The target is a DUF4258 domain-containing protein.

Target sequence: MNHTPIPPNLLNDAYNRIGGLPFKHRGIMINRELIKATMEILNAESNKSLPQNHRNVVWENTPDGLDKRIKESLNTDQRRANIISDVLEEAGIVEIIQVINPKTGRTVKGTKLLQEWTW

Starting minibinder sequence: QSMEKRRQEIIDAIYDALNGEEPVVPDTVEGRLFFELYKELKGTGLSDKQIMDRIDKELDAYEAAQQ

Modelled complex:
């Protein structure tokens, strides 16, 4: 697990690539804190990716994945993983992949940090 | 329930449907309206992004009309 904070220059490059921060997209605020948290969460994984797992379920049943970790990091109950992933994919920072959901065994959407955006 | 929360429930239901998961469509006038719009758009060959952009635009218009 790589828990090293994102280098400031790399983070600034991401902010500039996305541009226009902050802005609303699909009803949620896309801001610097969300971008930073998402990139750090993905980079901490050895394969730089997580399933999105963005369904709204009670916390006791919430499957591990990008959505759960963003909620924990930002102390929010709003689903954000699918929306921030789409924003980052359009900016060329992540790619949307297919992964096996560890709880159900089904193929679901995941998000992977592209190699040039890892540290 | 706030308009923001109702909007998010609609967006979440449509995302679930696009991903092949069972949607939880809000039992509201706007929930039914926008899920029907999604079904119409899905039949037109638009990409998922194009569908979501159109849903956002129509939700913005709907919310403006409620004020």
């Amino acid at each position: 697990m790589n828990h090293t904070p994102i280098p400031p220059n790399l983070l600034n490059d991401a902010y500039n690539r996305i541009g226009g921060l902050p802005f609303k997209h699909r009803g949620i605020m896309i801001n610097r804190e969300l971008i930073k948290a998402t990139m750090e969460i993905l980079n901490a994984e050895s394969n730089k990716s997580l399933p999105q797992n963005h369904r709204n379920v009670v916390w006791e049943n919430t499957p591990d994945g990008l959505d759960k970790r963003i909620k924990e990091s930002l102390n929010t109950d709003q689903r954000r993983a699918n929306i921030i992933s789409d924003v980052l994919e359009e900016a060329g920072i992540v790619e949307i992949i297919q992964v096996i959901n560890p709880k159900t065994g089904r193929t679901v959407k995941g998000t992977k940090l592209l190699q040039e955006w890892t540290w | 329930q706030s308009m923001e929360k109702r909007r998010q429930e609609i967006i979440d239901a449509i995302y679930d449907a696009l991903n092949g998961e069972e949607p939880v469509v809000p039992d509201t006038v706007e929930g039914r309206l926008f899920f029907e719009l999604y079904k119409e758009l899905k039949g037109t060959g638009l990409s998922d992004k194009q569908i979501m952009d159109r849903i956002d635009k129509e939700l913005d218009a709907y919310e403006a009309a409620q004020q």

All structures and outcomes here are computed, and none has been confirmed by experiment.

## Positions 7 and 15

Is mutating the binder's arginine 7 to lysine and tyrosine 15 to tryptophan good or bad for predicted binding? Bad. Both residues sit in the first helix, but neither design docks in a reliable pose, so contacts cannot explain the drop. The starting design remains the baseline, which changes only when a variant beats it.

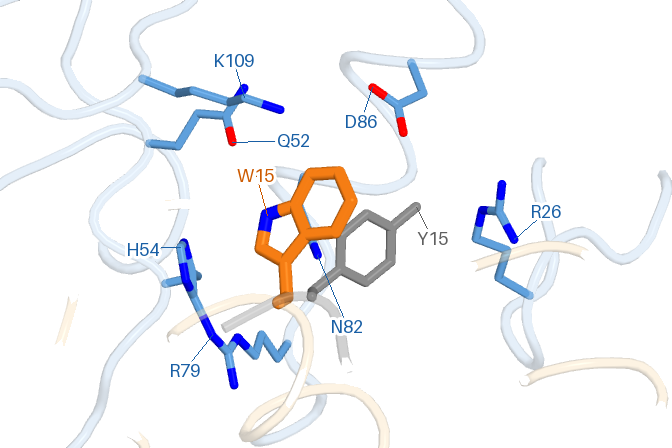
Tyrosine 15 to tryptophan, with the old side chain gray, the new one orange and target residues, including Arg26 and Asp86, blue. Throughout, dashed lines are the polar contacts of just the one model drawn; the text counts only contacts that most of the models share.

## Positions 19 and 49

Does changing asparagine 19 to serine and lysine 49 to glutamine weaken or strengthen the modelled association? It does neither, and the baseline stays. A pose does emerge: Ser19 in the first helix grazes the target's His54 and Lys109, while Gln49 in the third lies against target Asp86 and hydrogen bonds to its backbone.

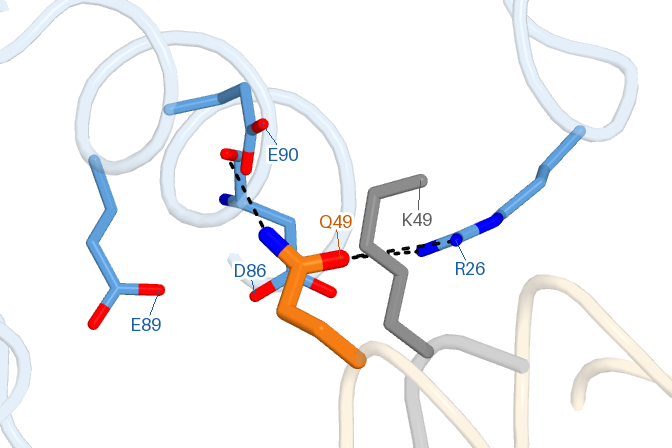
Lysine 49 to glutamine, with target Arg26, Asp86 and Glu89.

## Positions 22 and 49

How does a variant with glutamate 22 to aspartate and lysine 49 to glutamine compare in predicted affinity? It outperforms the baseline and replaces it. The binder now has a defined pose, in which Gln49 hydrogen bonds to the target's Arg26, Glu89 and Asp86 backbone. Asp22, in a binder loop, makes no lasting contact. Neutral glutamine may suit Arg26 better than a positive lysine, but the same mutation brought no gain alongside Ser19, so the credit stays with the pair.

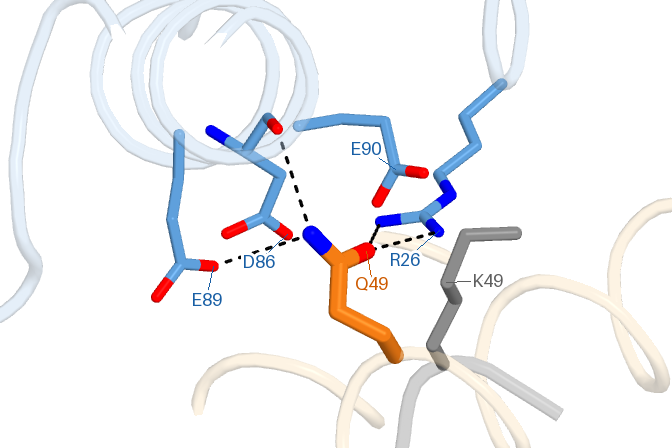
Lysine 49 to glutamine, beside target Arg26, Asp86, Glu89 and Glu90.

## Positions 15 and 21

Are tyrosine 15 to histidine and glutamate 21 to glutamine good or bad for predicted binding? Very bad, and the pose becomes uncertain. In the baseline, Tyr15 hydrogen bonds to the target's Arg26 and Asp86 and rests on its Asn82 and Ile83. The binder's loop residue Glu21 forms salt bridges with target Arg55 and Arg106. Histidine probably lacks tyrosine's reach, and glutamine has no charge to offer the arginines.

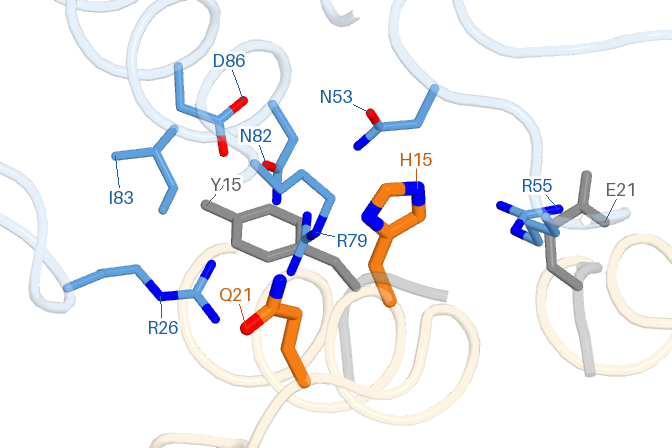
Tyrosine 15 to histidine and glutamate 21 to glutamine, with target Arg26, Arg55 and Asp86.

## Positions 7 and 21

Do arginine 7 to serine and glutamate 21 to tyrosine weaken or strengthen the modelled association? They weaken it, leaving no dependable pose. The binder's Arg7 only brushes target Gly27, so losing the two salt bridges of Glu21 seems the likelier cause, though neither mutation is tested alone.

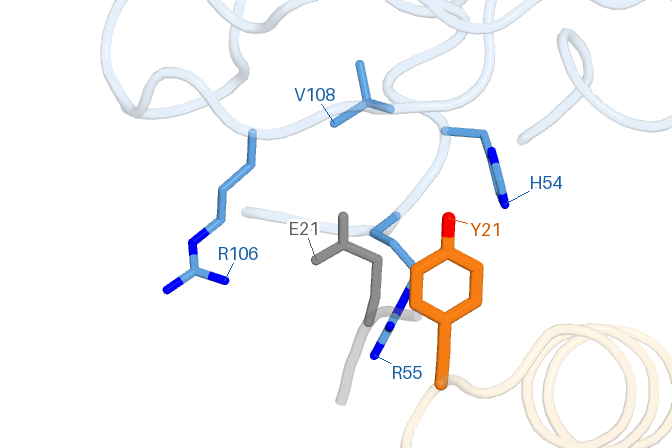
Glutamate 21 to tyrosine, with target His54, Arg55 and Arg106.

## Positions 7 and 19

Where do arginine 7 to tyrosine and asparagine 19 to aspartate leave predicted affinity? Below the baseline. Tyr7 gives up the light touch on target Gly27, while Asp19 trades a hydrogen bond to target Lys109 for a salt bridge. Elsewhere, binder Asp16 and Asp56 gain salt bridges, but Glu4 loses its own to target Lys24, and Asp48 its own to Lys109. The two aspartates may compete for that lysine, so a new charge pair need not be a net gain.

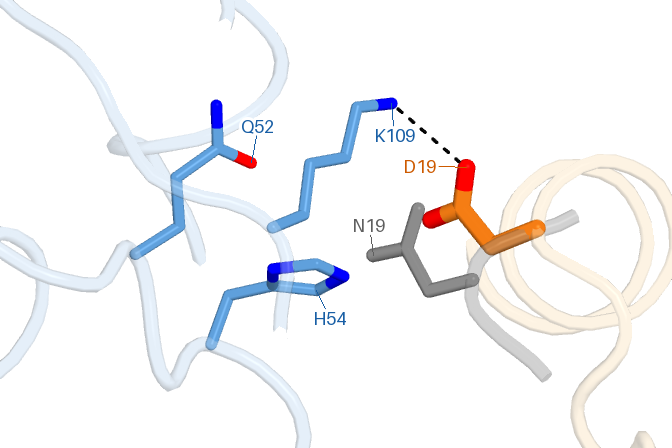
Asparagine 19 to aspartate, with target Gln52, His54 and Lys109.

## Positions 15 and 19

Is pairing tyrosine 15 to histidine with asparagine 19 to leucine good or bad for predicted binding? Very bad, with no clear docking position. Leucine's side chain cannot reproduce the hydrogen bond from Asn19 to target Lys109. Both variants carrying His15 fall steeply, which suggests that the tyrosine's links to target Arg26 and Asp86 matter.

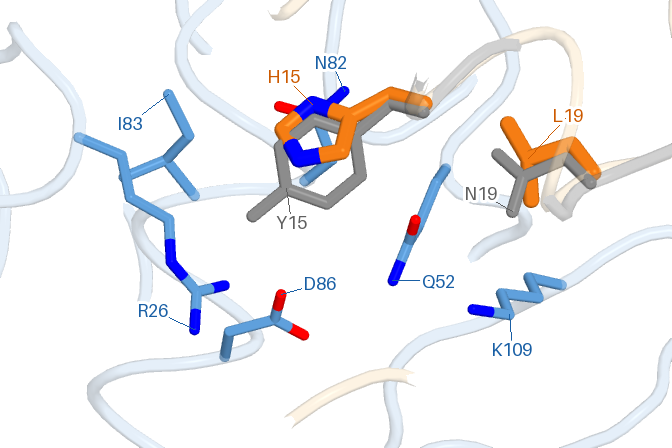
Tyrosine 15 to histidine and asparagine 19 to leucine, laid onto the baseline pose near target Arg26, Asp86 and Lys109.

## Positions 20 and 53

Do glycine 20 to tyrosine and aspartate 53 to glutamate weaken or strengthen the modelled association? They weaken it, and the binder's placement becomes doubtful. The backbone of loop residue Gly20 hydrogen bonds to target Arg106, perhaps using a conformation that is difficult for other amino acids. In the third helix, Asp53 pairs with target Arg26, and glutamate keeps that charge but may carry it too far out.

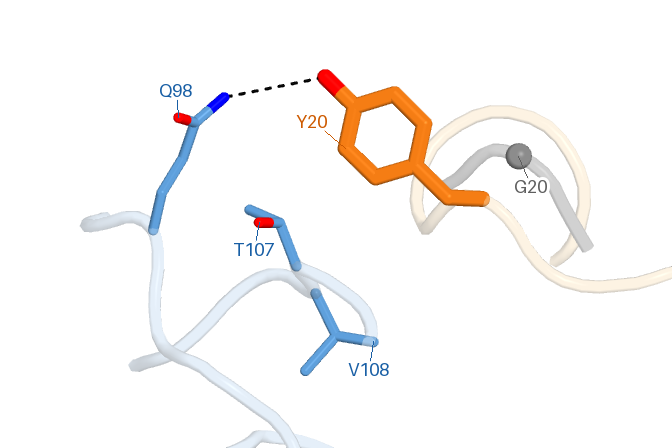
Glycine 20 to tyrosine, with target Gln98, Thr107 and Val108.

## Positions 4 and 52

How does predicted affinity fare with glutamate 4 to histidine and methionine 52 to arginine? It falls far short of the baseline, without a credible pose. Histidine removes the charge that pairs Glu4, in the first helix, with target Lys24. Met52, in the third, lies against target Arg26, where another arginine would probably be repelled.

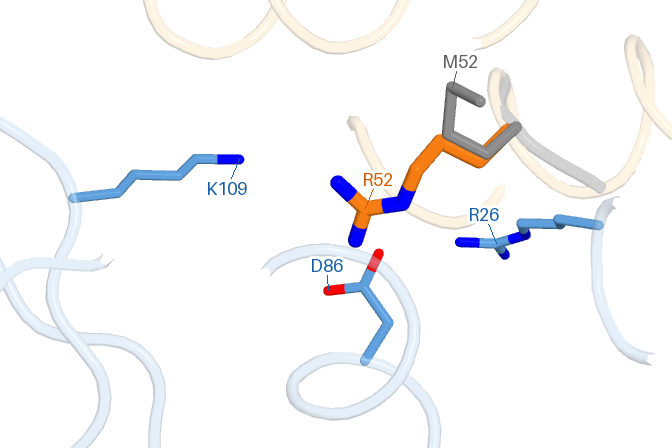
Methionine 52 to arginine, laid onto the baseline pose with target Arg26, Asp86 and Lys109.

## Positions 16 and 49

Are aspartate 16 to isoleucine and glutamine 49 to methionine good or bad for predicted binding? Very bad, and the pose is unresolved. Asp16, in the first helix, hydrogen bonds to target His54 and forms a salt bridge with Arg79, while Gln49 bonds to the target around Arg26 and Asp86. Neither new side chain can stand in for these polar contacts, and apparently neither compensates in another way.

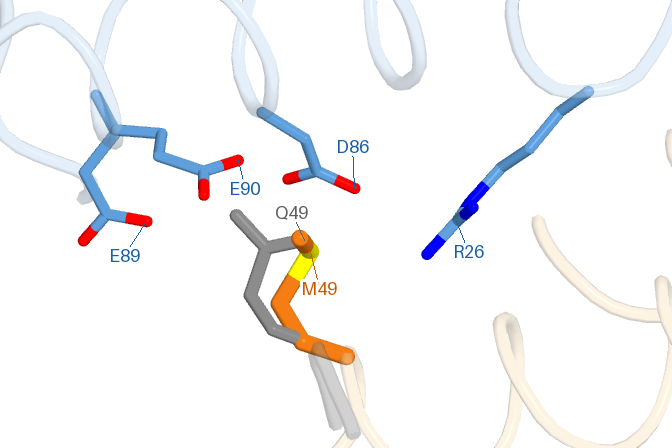
Glutamine 49 to methionine, with target Arg26, Asp86 and Glu89.

## Positions 8 and 12

Do glutamine 8 to glutamate and aspartate 12 to asparagine weaken or strengthen the modelled association? They strengthen it greatly, making this variant the baseline. Both sit in the first helix. Gln8 touched the target's Gly27 and Ile28 and bonded to its Arg26 backbone; Glu8 keeps the Ile28 contact and forms a salt bridge with Arg80. Asn12 still lies against target Arg79, but a backbone hydrogen bond replaces the salt bridge.

Binder Ile11 also settles onto target Ile28, and Tyr15 onto Asp86, although Gln49 loses its bonds to Asp86 and Glu89. Net charge is unchanged, so the gain may come from placing the acid better and seating the helix more snugly.

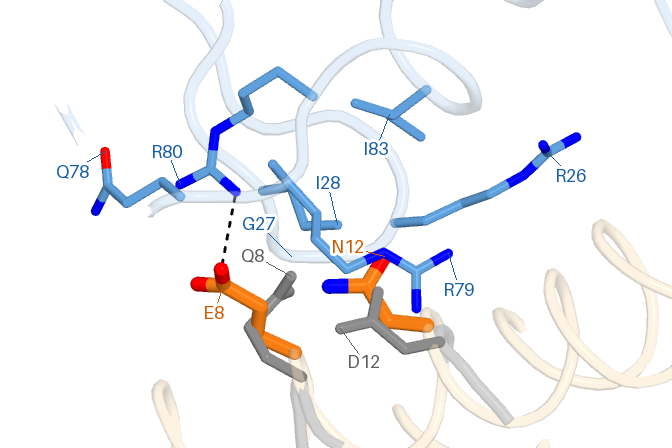
Glutamine 8 to glutamate and aspartate 12 to asparagine, with target Ile28, Arg79 and Arg80.

## Positions 19 and 21

How do asparagine 19 to tryptophan and glutamate 21 to tryptophan compare with the baseline in predicted affinity? They fall well short. Asn19 was only skimming the target; Trp19 now presses on its Val108 and Lys109, and Trp21 on its Arg55 and Val108. But the salt bridge from Glu21 to Arg55 goes, along with backbone hydrogen bonds at binder Asn12 and Asp22. The large rings may be nudging the binder out of place.

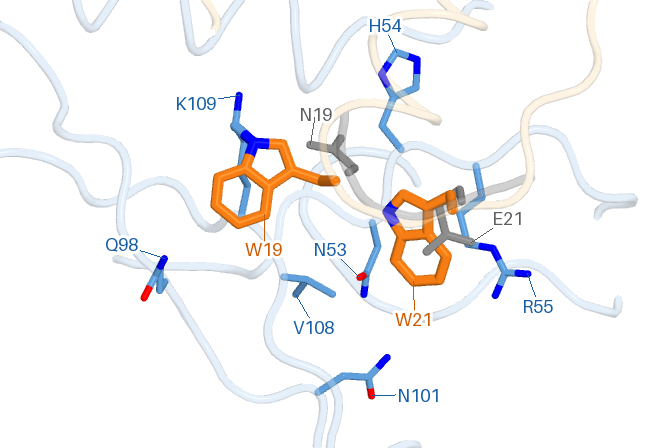
Asparagine 19 and glutamate 21, each to tryptophan, with target Arg55, Val108 and Lys109.

## Positions 16 and 19

Are aspartate 16 to phenylalanine and asparagine 19 to serine good or bad for predicted binding? Good, and both carry forward into the baseline. Asp16 was bonding to the target's Asn56 and Arg79, whereas Phe16 spreads across its Asn53, His54, Arg55 and Arg79. A flat ring can lie against arginine and histidine in a way that branched isoleucine cannot, which may help explain the earlier result here.

Ser19 turns a faint touch into a hydrogen bond with target Asn53 and a backbone-to-backbone bond with Lys109. Binder Asp22 gains a salt bridge to target Arg106, while Glu21 loses its bridge to Arg55. Either mutation could be driving the improvement.

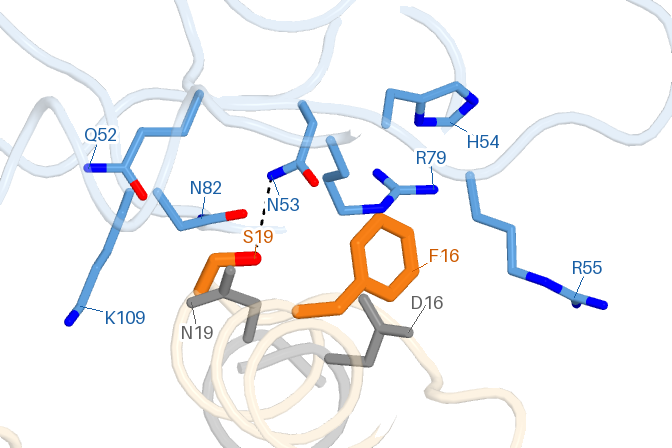
Aspartate 16 to phenylalanine and asparagine 19 to serine, with target Asn53, His54, Arg79 and Lys109.

## Positions 21 and 49

Do glutamate 21 to lysine and glutamine 49 to arginine weaken or strengthen the modelled association? They weaken it sharply, and no trustworthy pose remains. Glu21 now rests on target His54, next to Arg55, and Gln49 hydrogen bonds to target Arg26. Both mutations bring positive charge toward arginines, making repulsion a plausible cause.

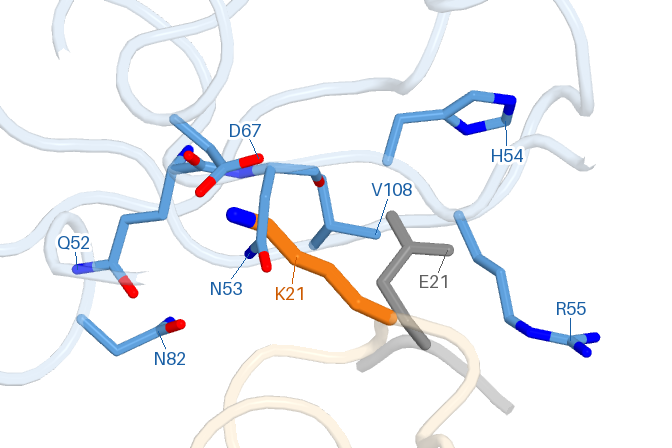
Glutamate 21 to lysine, laid onto the baseline pose near target His54 and Arg55.

## Positions 16 and 49

What do phenylalanine 16 to histidine and glutamine 49 to tyrosine do to predicted affinity? They leave it far below the baseline, with the docking uncertain. Histidine's smaller, more polar ring may cover the target's His54, Arg55 and Arg79 less well, and tyrosine may be too bulky to copy glutamine's bond to target Arg26.

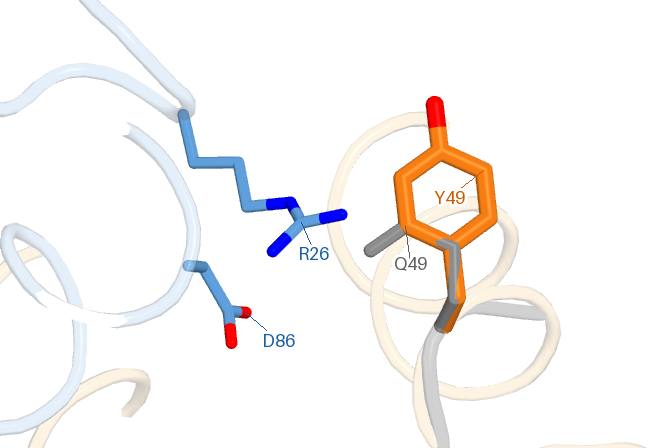
Glutamine 49 to tyrosine, laid onto the baseline pose with target Arg26 and Asp86.

## Positions 21 and 53

Are glutamate 21 to arginine and aspartate 53 to tryptophan good or bad for predicted binding? Very bad, and the binder has no settled placement. Tryptophan cannot form the salt bridge from Asp53 to target Arg26, and Arg21 reverses the charge beside target His54. Every replacement of Glu21 has fared worse, hinting that an acid suits this region, though each came with a second mutation.

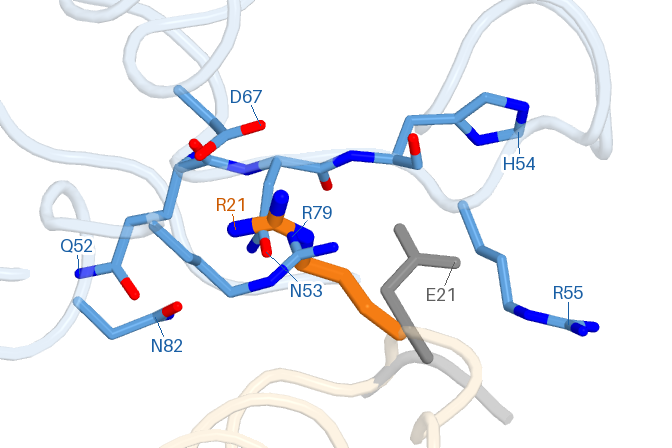
Glutamate 21 to arginine, laid onto the baseline pose near target His54, Arg55 and Arg79.

## Positions 8 and 11

Do glutamate 8 to alanine and isoleucine 11 to glutamate weaken or strengthen the modelled association? They weaken it severely, and the pose is no longer reliable. Both original residues lean on target Ile28 from the first helix. Alanine gives up the salt bridge to target Arg80, while Glu11 would put a charge against a hydrophobic side chain, probably a poor match.

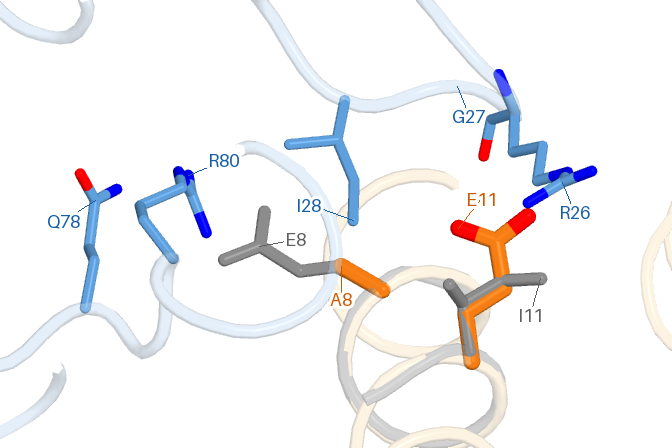
Glutamate 8 to alanine and isoleucine 11 to glutamate, laid onto the baseline pose with target Ile28 and Arg80.

## What this target wants

The best design carries Glu8, Asn12, Phe16, Ser19, Asp22 and Gln49. It is predicted to bind far better than the start, with a confidently modelled interface.

Final sequence: QSMEKRREEIINAIYFALSGEDPVVPDTVEGRLFFELYKELKGTGLSDQQIMDRIDKELDAYEAAQQ

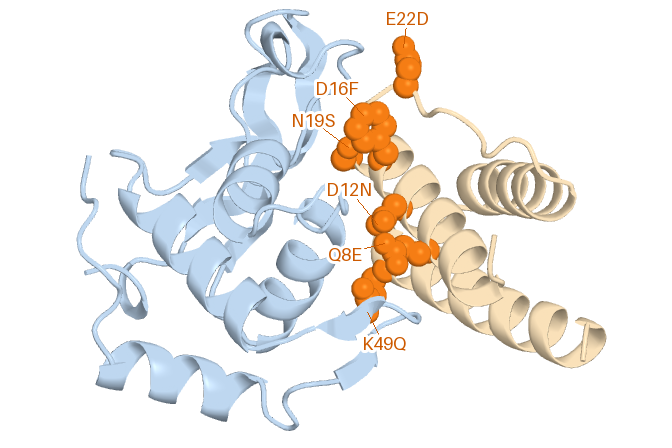
The final complex, with the target pale blue, the binder pale orange and side chains that differ from the start as orange spheres.

The predictions favor a binder whose first helix carries much of the interface. It needs hydrophobic Ile11 against target Ile28, neutral Asn12 on Arg79, and Tyr15 bridging Arg26 and Asp86. Further along, aromatic Phe16 covers the target's His54, Arg55 and Arg79, and small, polar Ser19 fits by its Asn53 and Lys109. The following loop does best with Gly20 and acids at 21 and 22, while the third helix surrounds target Arg26 with Gln49, Met52, Asp53 and Asp56.

Placement of charge appears to matter, with binder Glu4, Glu8, Asp22, Asp48 and Asp53 meeting target Lys24, Arg80, Arg106, Lys109 and Arg26, respectively. Because mutations came in pairs, these single-position preferences are inferences. The predictions argue against positive charge at binder positions 21, 49 and 52, bulky rings at 19 to 21, histidine at 15 or 16, and a charge in place of Ile11.